# Fitting a nanobody to a plasmid maintenance system killer

A surface that mixes oily side chains with charged ones poses a chemical problem: a binder must displace water from it while making up for the polar interactions that water supplied. The plasmid maintenance system killer from Cyanophyceae presents such a site, built from helices, loops and a short strand. Everything said here about structure and binding comes from computed predictions, with nothing measured.

Target sequence: MRLLFKSKRLEALYTELKGEDKYEAGVVEAFFNVMSRIVAASNEQDLREPKSRRLEKLVGDKKGKYSMRLNKQWRLILTIEEDKQGKYIQVLEISDHYK

Starting nanobody (VHH): EVQLVESGGGVVQPGGSLRLSCAASGFTFSGHWMHWVRQAPGKGPEWVSSINSVKNIQLYADSVKGRFTISRDNSKNTLYLQMNSLRPEDTALYYCARTVISRNPDGLLEYQRDYSSQGTLVTVSS

Modelled complex:
């Protein structure tokens, strides 16, 4: 799937490995794992496996957003958008507010 | 013209090994993240492995971790996948891909994979 970054910090992390020291051990590797899965996927259904990293819809105050698990504490927060070329993903943040 | 040409597939028994190659041309190979993706019959694409441009990050799907090794030779514009301890579930068409950066109509950077090849078939069967 196509993807964009809404976070310049995460874009710099993905493209330049910049700021990796600001994250807990293993979070950066998990971030790259999830990003590689998003890039490889043809559609959002392809992101529902494996269960440890599956795309999950968020509710409540974050309605309209999705997450993919990085570890027990941290998740990648994203949206799924659509334009004339089809669906794409916007990467928003890495957050510890979900379990 | 961008070309990615896979080779090294074949038929092997369970427990066997294969080494896949992906010859790249038409772009600056050393500047791109490279990926292996596989597609088993009747299934969607499955990410297998990725390597960044400077080779200090190698990533694997859980299903292949410890059995597969990704590598690249930037002087030869070639991506590799060493596959050991092969299982029947590794049977698939294997593709290499690069991450492409483009600017969308809103001026934002978009990231996507780019495939330009037919892949190489790996069959693991007794």
């Amino acid at each position: 799937m196509r993807l964009l970054f809404k976070s310049k910090r995460l874009e710099a992390l993905y493209t330049e490995l910049k700021g990796e020291d600001k994250y807990e051990a293993g979070v950066v590797e998990a971030f790259f794992n999830v990003m590689s899965r998003i890039v490889a996927a043809s559609n959002e259904q392809d992101l529902r496996e494996p269960k440890s990293r599956r795309l999950e819809k968020l509710v409540g105050d974050k309605k309209g957003k999705y997450s993919m698990r990085l570890n027990k504490q941290w998740r990648l927060i994203l949206t799924i958008e659509e334009d004339k070329q089809g669906k794409y993903i916007q990467v928003l943040e890495i957050s510890d507010h979900y379990k | 013209e961008v070309q990615l040409v896979e080779s090294g597939g074949g038929v092997v028994q369970p427990g066997g090994s294969l080494r896949l190659s992906c010859a790249a041309s038409g772009f600056t190979f050393s500047g791109h993240w490279m990926h292996w993706v596989r597609q088993a019959p009747g299934k969607g694409p499955e990410w297998v492995s990725s390597i960044n441009s400077v080779k200090n990050i190698q990533l694997y799907a859980d299903s292949v971790k410890g059995r597969f090794t990704i590598s690249r030779d930037n002087s030869k514009n070639t991506l590799y996948l060493q596959m050991n301890s092969l299982r029947p579930e590794d049977t698939a068409l294997y593709y290499c891909a690069r991450t492409v950066i483009s600017r969308n109509p809103d001026g934002l950077l978009e990231y996507q994979r780019d495939y330009s090849s037919q892949g190489t078939l790996v069959t693991v069967s007794s």

Numbering is sequential along each chain and follows no antibody scheme. Every mutation is in the nanobody, and each step is compared with the parent sequence, the best design up to that point.

## CDR3 and the neighbouring loops

What does Y111K + R113T do in CDR3? It ranks far lower than the starting design and is dropped. In the parent sequence, Y111 pairs its backbone with target L3, nestles among target L3, F5, E11, Y14 and T15, and hydrogen bonds to that glutamate. R113 lies against target V39 and A40, with hydrogen bonds to the target's A40 backbone and S42. The variant cannot be placed reliably, so its contacts are unknown and neither mutation can be blamed alone.

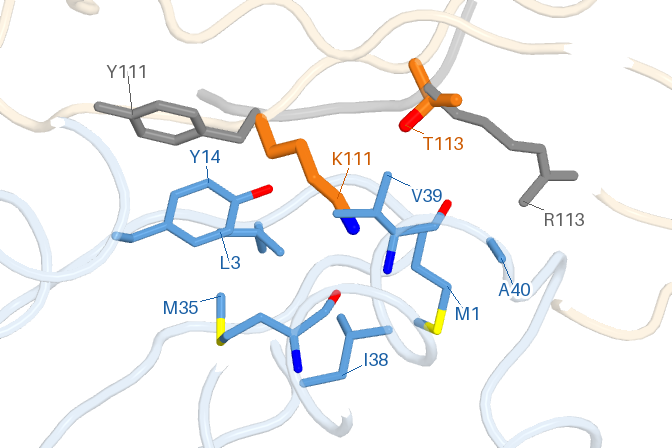
Y111K + R113T is laid onto the earlier pose near target L3, Y14, V39 and A40, with old side chains gray, new ones orange and target residues blue. Dashes in these pictures mark polar contacts in a single prediction; the description keeps to bonds found in a majority of the models.

How does I57R + N104L, spanning CDR2 and CDR3, fare? It ranks about level, so the parent sequence stays. Position 57 keeps target F32 and trades contact with target L17 for a salt bridge to target E20, while L104 settles against target L4. Hydrogen bonds from binder S50 and R113 disappear, perhaps cancelling those gains.

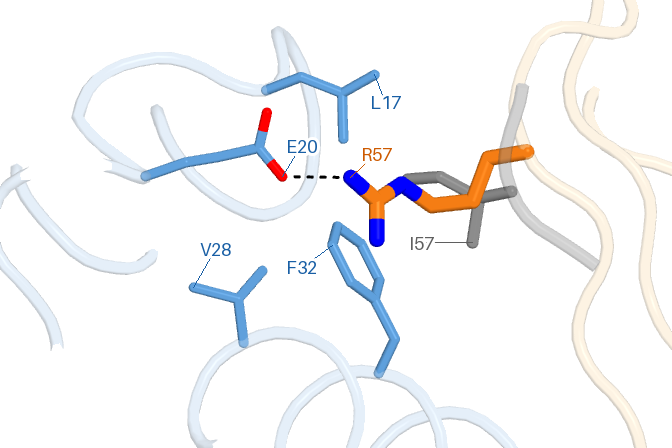
I57R is shown with target L17, E20 and F32.

Does E110I, which removes a CDR3 charge, matter? Predicted affinity hardly moves, and the mutation is not kept. E110 forms a salt bridge with target R2 and touches target L4, but also sits near the acidic target D83. Isoleucine rests against the same arginine and leucine, so an attraction and a repulsion may be vanishing together.

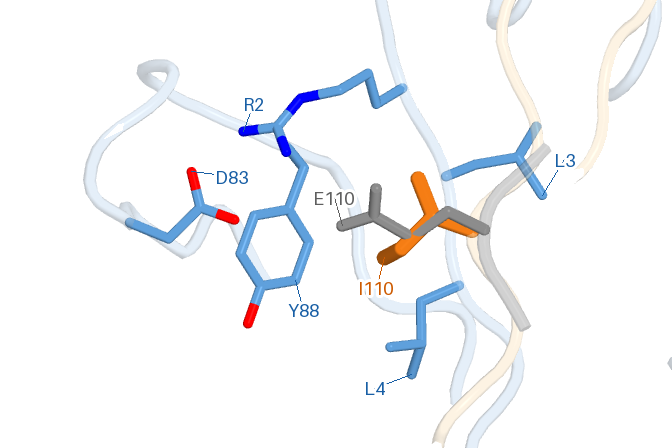
E110I appears beside target R2, L4 and D83.

What follows from T99D at the base of CDR3? The variant comes out behind in the prediction and is discarded. T99 only grazes target Y14 and V39. Aspartate gains a hydrogen bond to that tyrosine, but binder W47 and R113 lose their hold on target A40. The new bond probably cannot repay those losses and the cost of a charge in partly nonpolar surroundings.

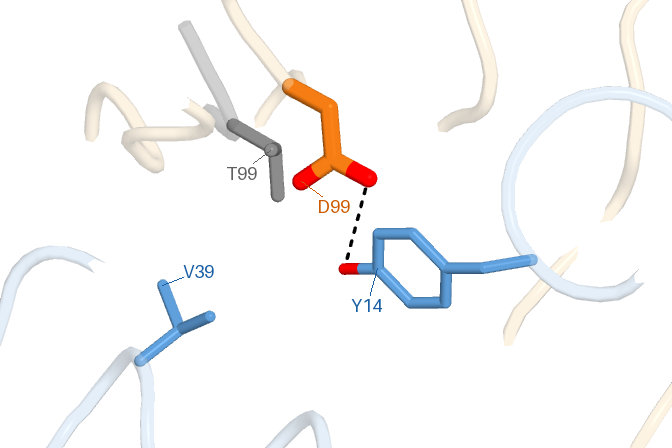
T99D is drawn with target Y14 and V39.

What about W33Y + L59N, in CDR1 and at the edge of CDR2? The ranking is essentially unchanged, and the parent sequence stands. Both positions touch target F32 before and after, and Y33 also reaches target Y14. The phenylalanine seems to tolerate smaller, more polar neighbours.

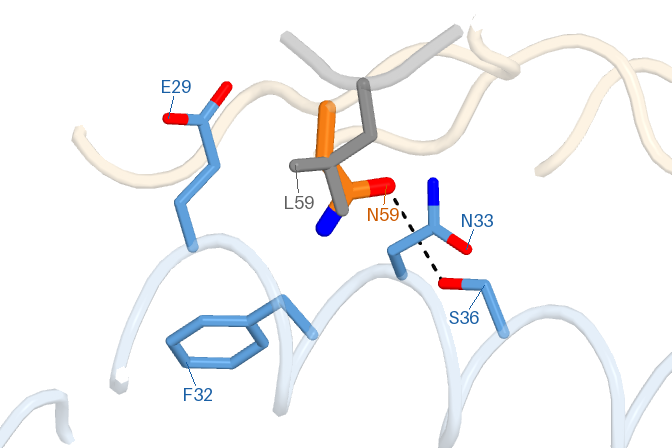
L59N sits among target E29, F32, N33 and S36.

Is the prediction sensitive to N56V in CDR2? The variant scores on a par with the parent sequence and is set aside. Asparagine merely brushes target L17, and valine finds no lasting partner, suggesting a peripheral position.

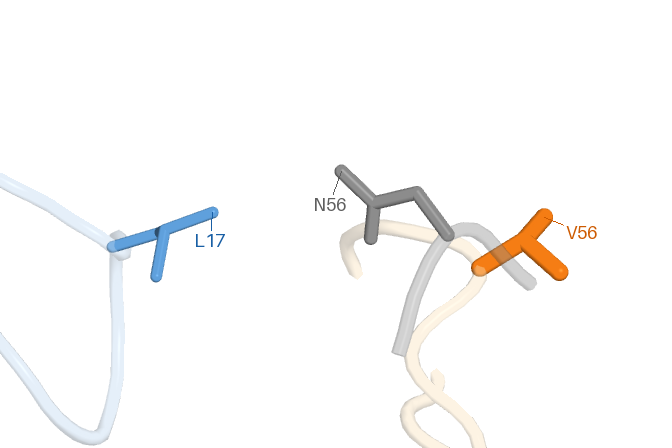
N56V is shown near target L17.

What happens when N104D adds an acid to CDR3? It is predicted to diminish binding and is not retained. Where asparagine skims target L4, aspartate forms a salt bridge with target R2, and the nanobody shifts. Binder R103, L108 and L109 gain contacts, but W47, S50 and I57 lose theirs with target A40, S36 and F32, respectively. The gains around CDR3 appear to come at the expense of the grip on that helix.

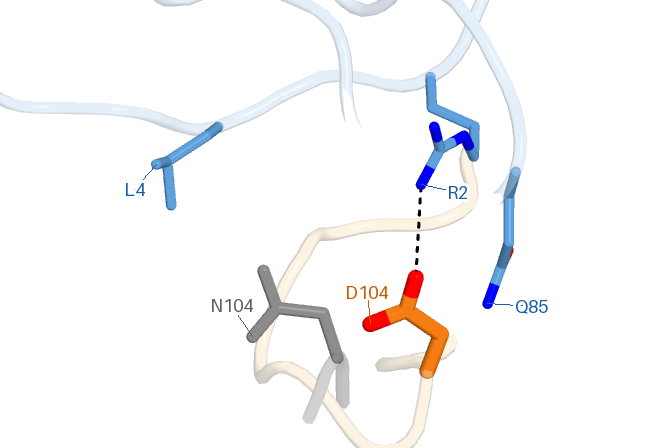
N104D appears with target R2, L4 and Q85.

How does W33D + I101R, placing opposite charges in CDR1 and CDR3, compare? It comes out ahead in the prediction and becomes the parent sequence. Position 33 gives up target F32 for a faint contact with target Y14, while position 101, previously without a regular partner, just reaches target T15. Elsewhere, binder K55 meets target L17, T99 meets target V39, and R103 forms a salt bridge with target E11. Binder S50 loses its bond to target S36, and R113 leaves target V39. The benefit may lie in this wider adjustment, and it cannot be assigned to either mutation.

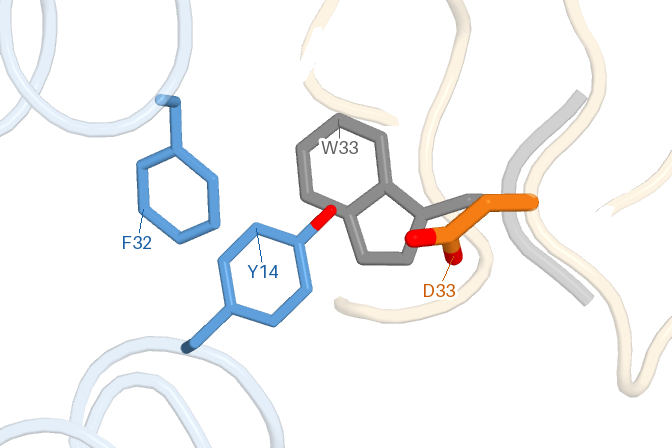
W33D is drawn beside target Y14 and F32.

## CDR3 along the target's strand and helix end

What is the effect of L108T in CDR3? The two designs rank alike, so leucine stays. L108 leans on target L4, whereas the shorter threonine only grazes target L4 and F5. That hydrophobic contact seems to contribute little.

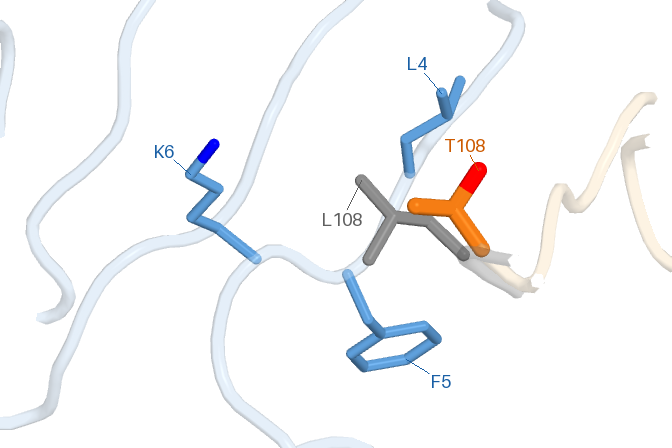
L108T lies alongside target L4, F5 and K6.

How does N104D behave in the present parent sequence? Predicted affinity is about the same, and the mutation is left out. Both side chains skim target L4, and no salt bridge to target R2 forms. Binder R101 settles against target T15, while Y111 exchanges target F5 for target V39. The earlier penalty thus appears to depend on the surrounding sequence and pose.

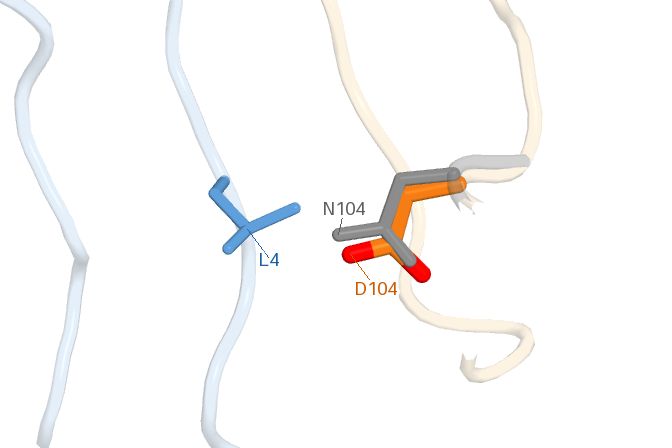
N104D is shown next to target L4.

What does R113L, late in CDR3, bring? It ranks far higher and is carried forward. In the parent sequence, arginine offers a hydrogen bond to the backbone of target A40. Leucine instead covers target V39 and A40, a nonpolar patch that plausibly suits it because no charge has to be stripped of water. Binder S50 regains its bond to target S36, K55 pairs with target E20, and L59 meets target E29. The improvement comes despite lost contacts from binder T99, R103 and L109.

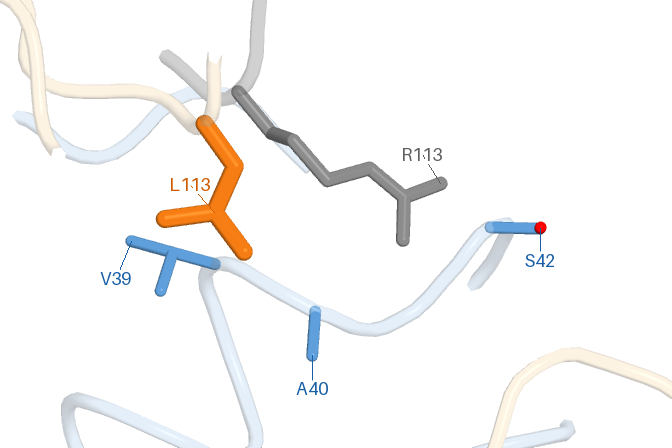
R113L appears with target V39, A40 and S42.

## CDR1, CDR2 and CDR3 around the helical face

Does G31K in CDR1 alter the picture? The prediction is much the same, and glycine remains. Neither residue makes a persistent contact with the target, so the added charge presumably stays in water.

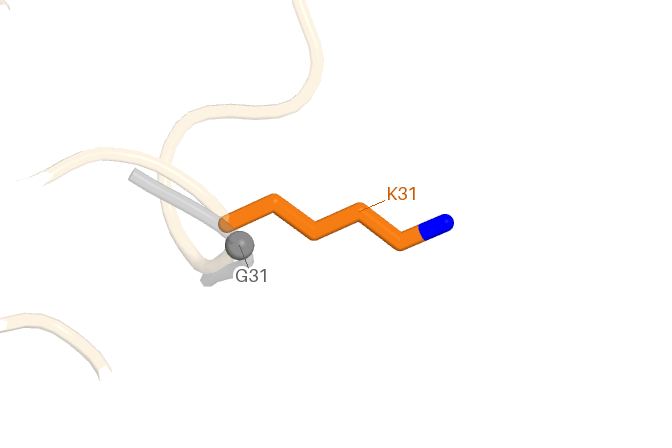
G31K is shown with no target residue near enough to draw.

Where does V54I + L113T, changing CDR2 and CDR3 together, land? It scores far below the parent sequence and is rejected. V54 rests on target E16 and L17, while isoleucine only brushes target T15. Threonine swaps leucine's cover of target V39 and A40 for a hydrogen bond to that valine's backbone. Binder P45, S50 and K55 lose interactions, although T99 and L109 gain some. Given the effect of R113L alone, losing leucine is a likely cause, but V54I may share the responsibility.

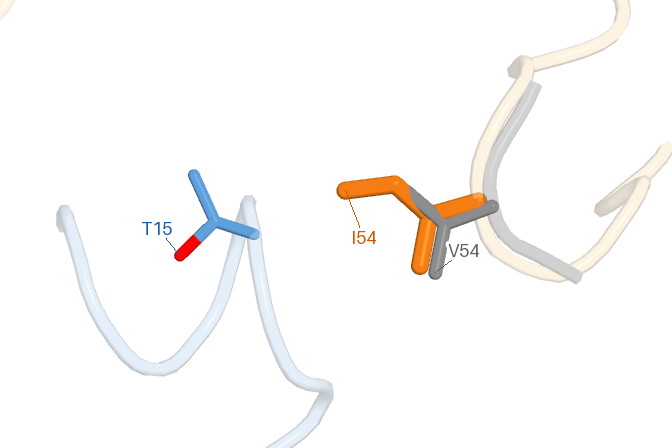
V54I is drawn near target T15, with the old binder laid onto the new pose.

What comes of the polar substitution L108N in CDR3? It roughly ties with the parent sequence, which is retained. Close contact with target L4 fades to a light touch, as it does with threonine, again suggesting that position 108 need not be hydrophobic.

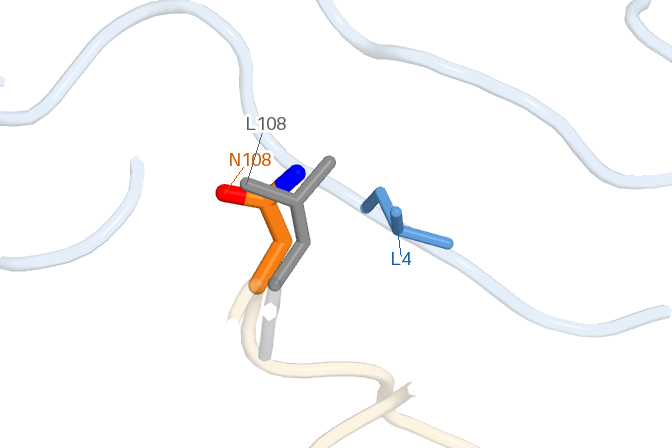
L108N sits beside target L4.

How does N52V in CDR2 rank? It comes out about even and is not adopted. Valine fits more closely against target F32 than asparagine does, but binder L59 loses target E29. Extra nonpolar contact here brings no evident net reward.

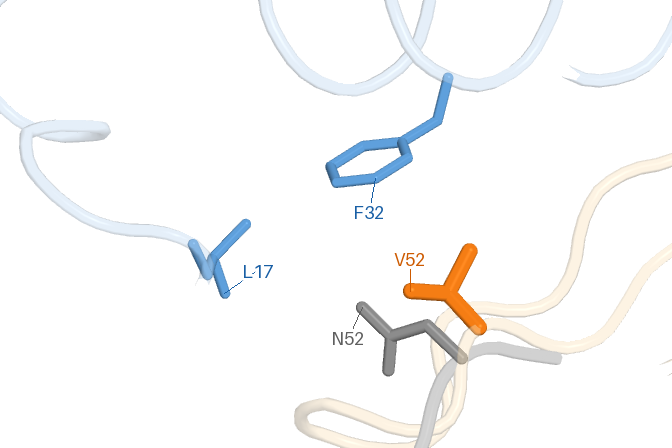
N52V is shown with target L17 and F32.

What results from K55E + Y111F, in CDR2 and CDR3? Predicted binding holds steady, and the parent sequence is unchanged. Reversing the charge at 55 removes contact with target L17 and the salt bridge to target E20. F111 keeps the backbone pairing with target L3 and stays among target L3, F5, Y14 and T15, but has no hydroxyl for target E11. Binder Y115 gains a bond to the target's A40 backbone as V54 leaves target E16. Unless the mutations offset each other, both the salt bridge and the hydroxyl look dispensable.

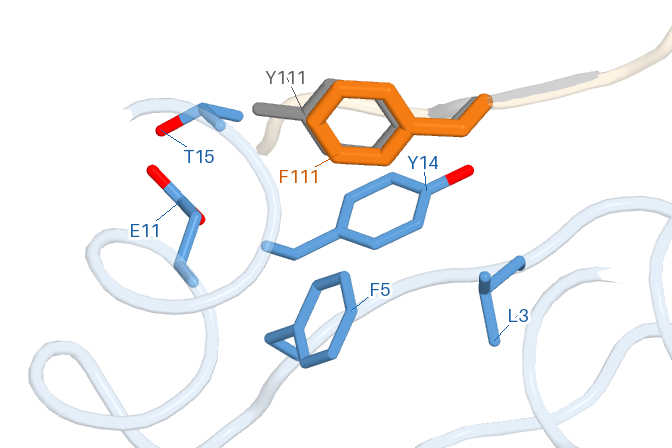
Y111F appears among target L3, F5, E11, Y14 and T15.

Does moving a side-chain branch with I57L in CDR2 make a difference? The variant ranks alongside the parent sequence, so isoleucine stays. Contact moves from target L17 to target F32. In the framework, V37 takes over target A40 from W47, and P45 reaches target A41. These look like equivalent ways of covering nonpolar surface.

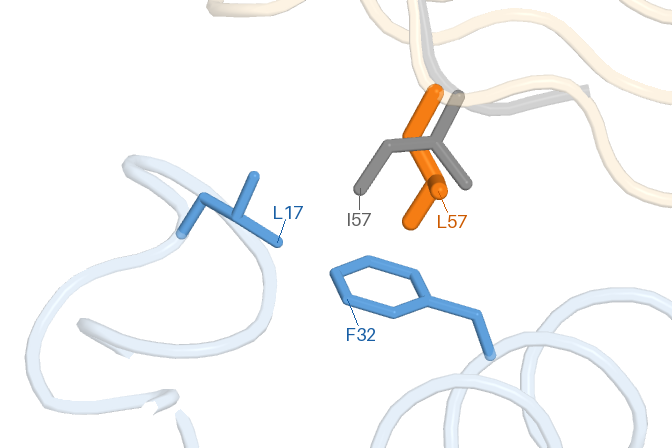
I57L is drawn with target L17 and F32.

What does Y111L do in CDR3? It is predicted to boost binding and becomes the parent sequence. Leucine preserves the backbone pairing with target L3 and the contacts with target L3, F5 and Y14, giving up target E11 and T15 while reaching target V39. Binder D33 now hydrogen bonds to target Y14, L59 meets target N33, and R103 regains its salt bridge to target E11, though P45, K55 and I57 shed contacts. Since the phenylalanine variant only ties, albeit together with K55E, leucine's compact, branched shape may matter more than removal of the hydroxyl.

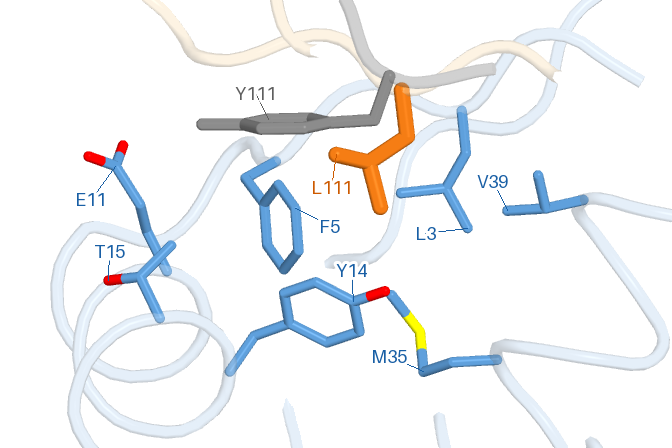
Y111L is shown among target L3, F5, Y14, M35 and V39.

## The interface as a whole

The best design carries W33D + I101R + Y111L + R113L. It ranks far higher than the start, and its interface is predicted with confidence.

Final sequence: EVQLVESGGGVVQPGGSLRLSCAASGFTFSGHDMHWVRQAPGKGPEWVSSINSVKNIQLYADSVKGRFTISRDNSKNTLYLQMNSLRPEDTALYYCARTVRSRNPDGLLELQLDYSSQGTLVTVSS

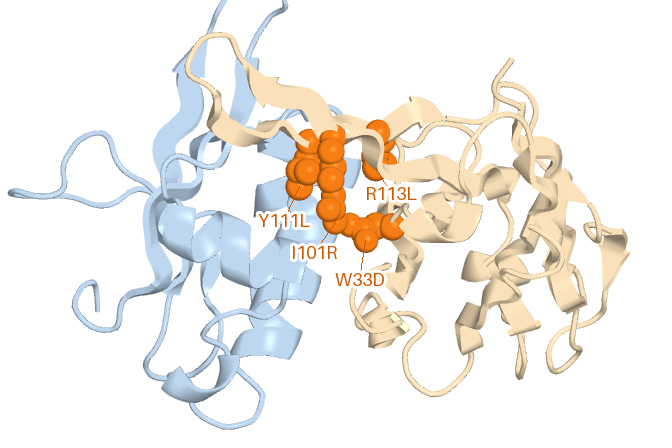
The final complex has the target in pale blue and the binder in pale orange, with side chains that differ from the start as orange spheres.

What does this target want from a binder? The predictions favor leucine at binder position 113, over target V39 and A40, and at 111, among target L3, F5, Y14 and V39. Each is supported by a single mutation, whereas D33 and R101 are favored only as a pair. In the best model, the backbones of binder L109 and L111 pair with the target strand, while W47, S50, I57 and L59 hold the helix from target F32 to A40. Binder positions 31, 52, 56, 57, 108 and 110 tolerate the replacements tried.

The predictions disfavor the combinations that put lysine at 111 or threonine at 113, as well as aspartate at 99 and, in one background, at 104. They give little reason to add a salt bridge or hydrogen bond that costs contact with the helix. What they favor is well-fitted aliphatic side chains on the nonpolar patches, with the strand pairing preserved.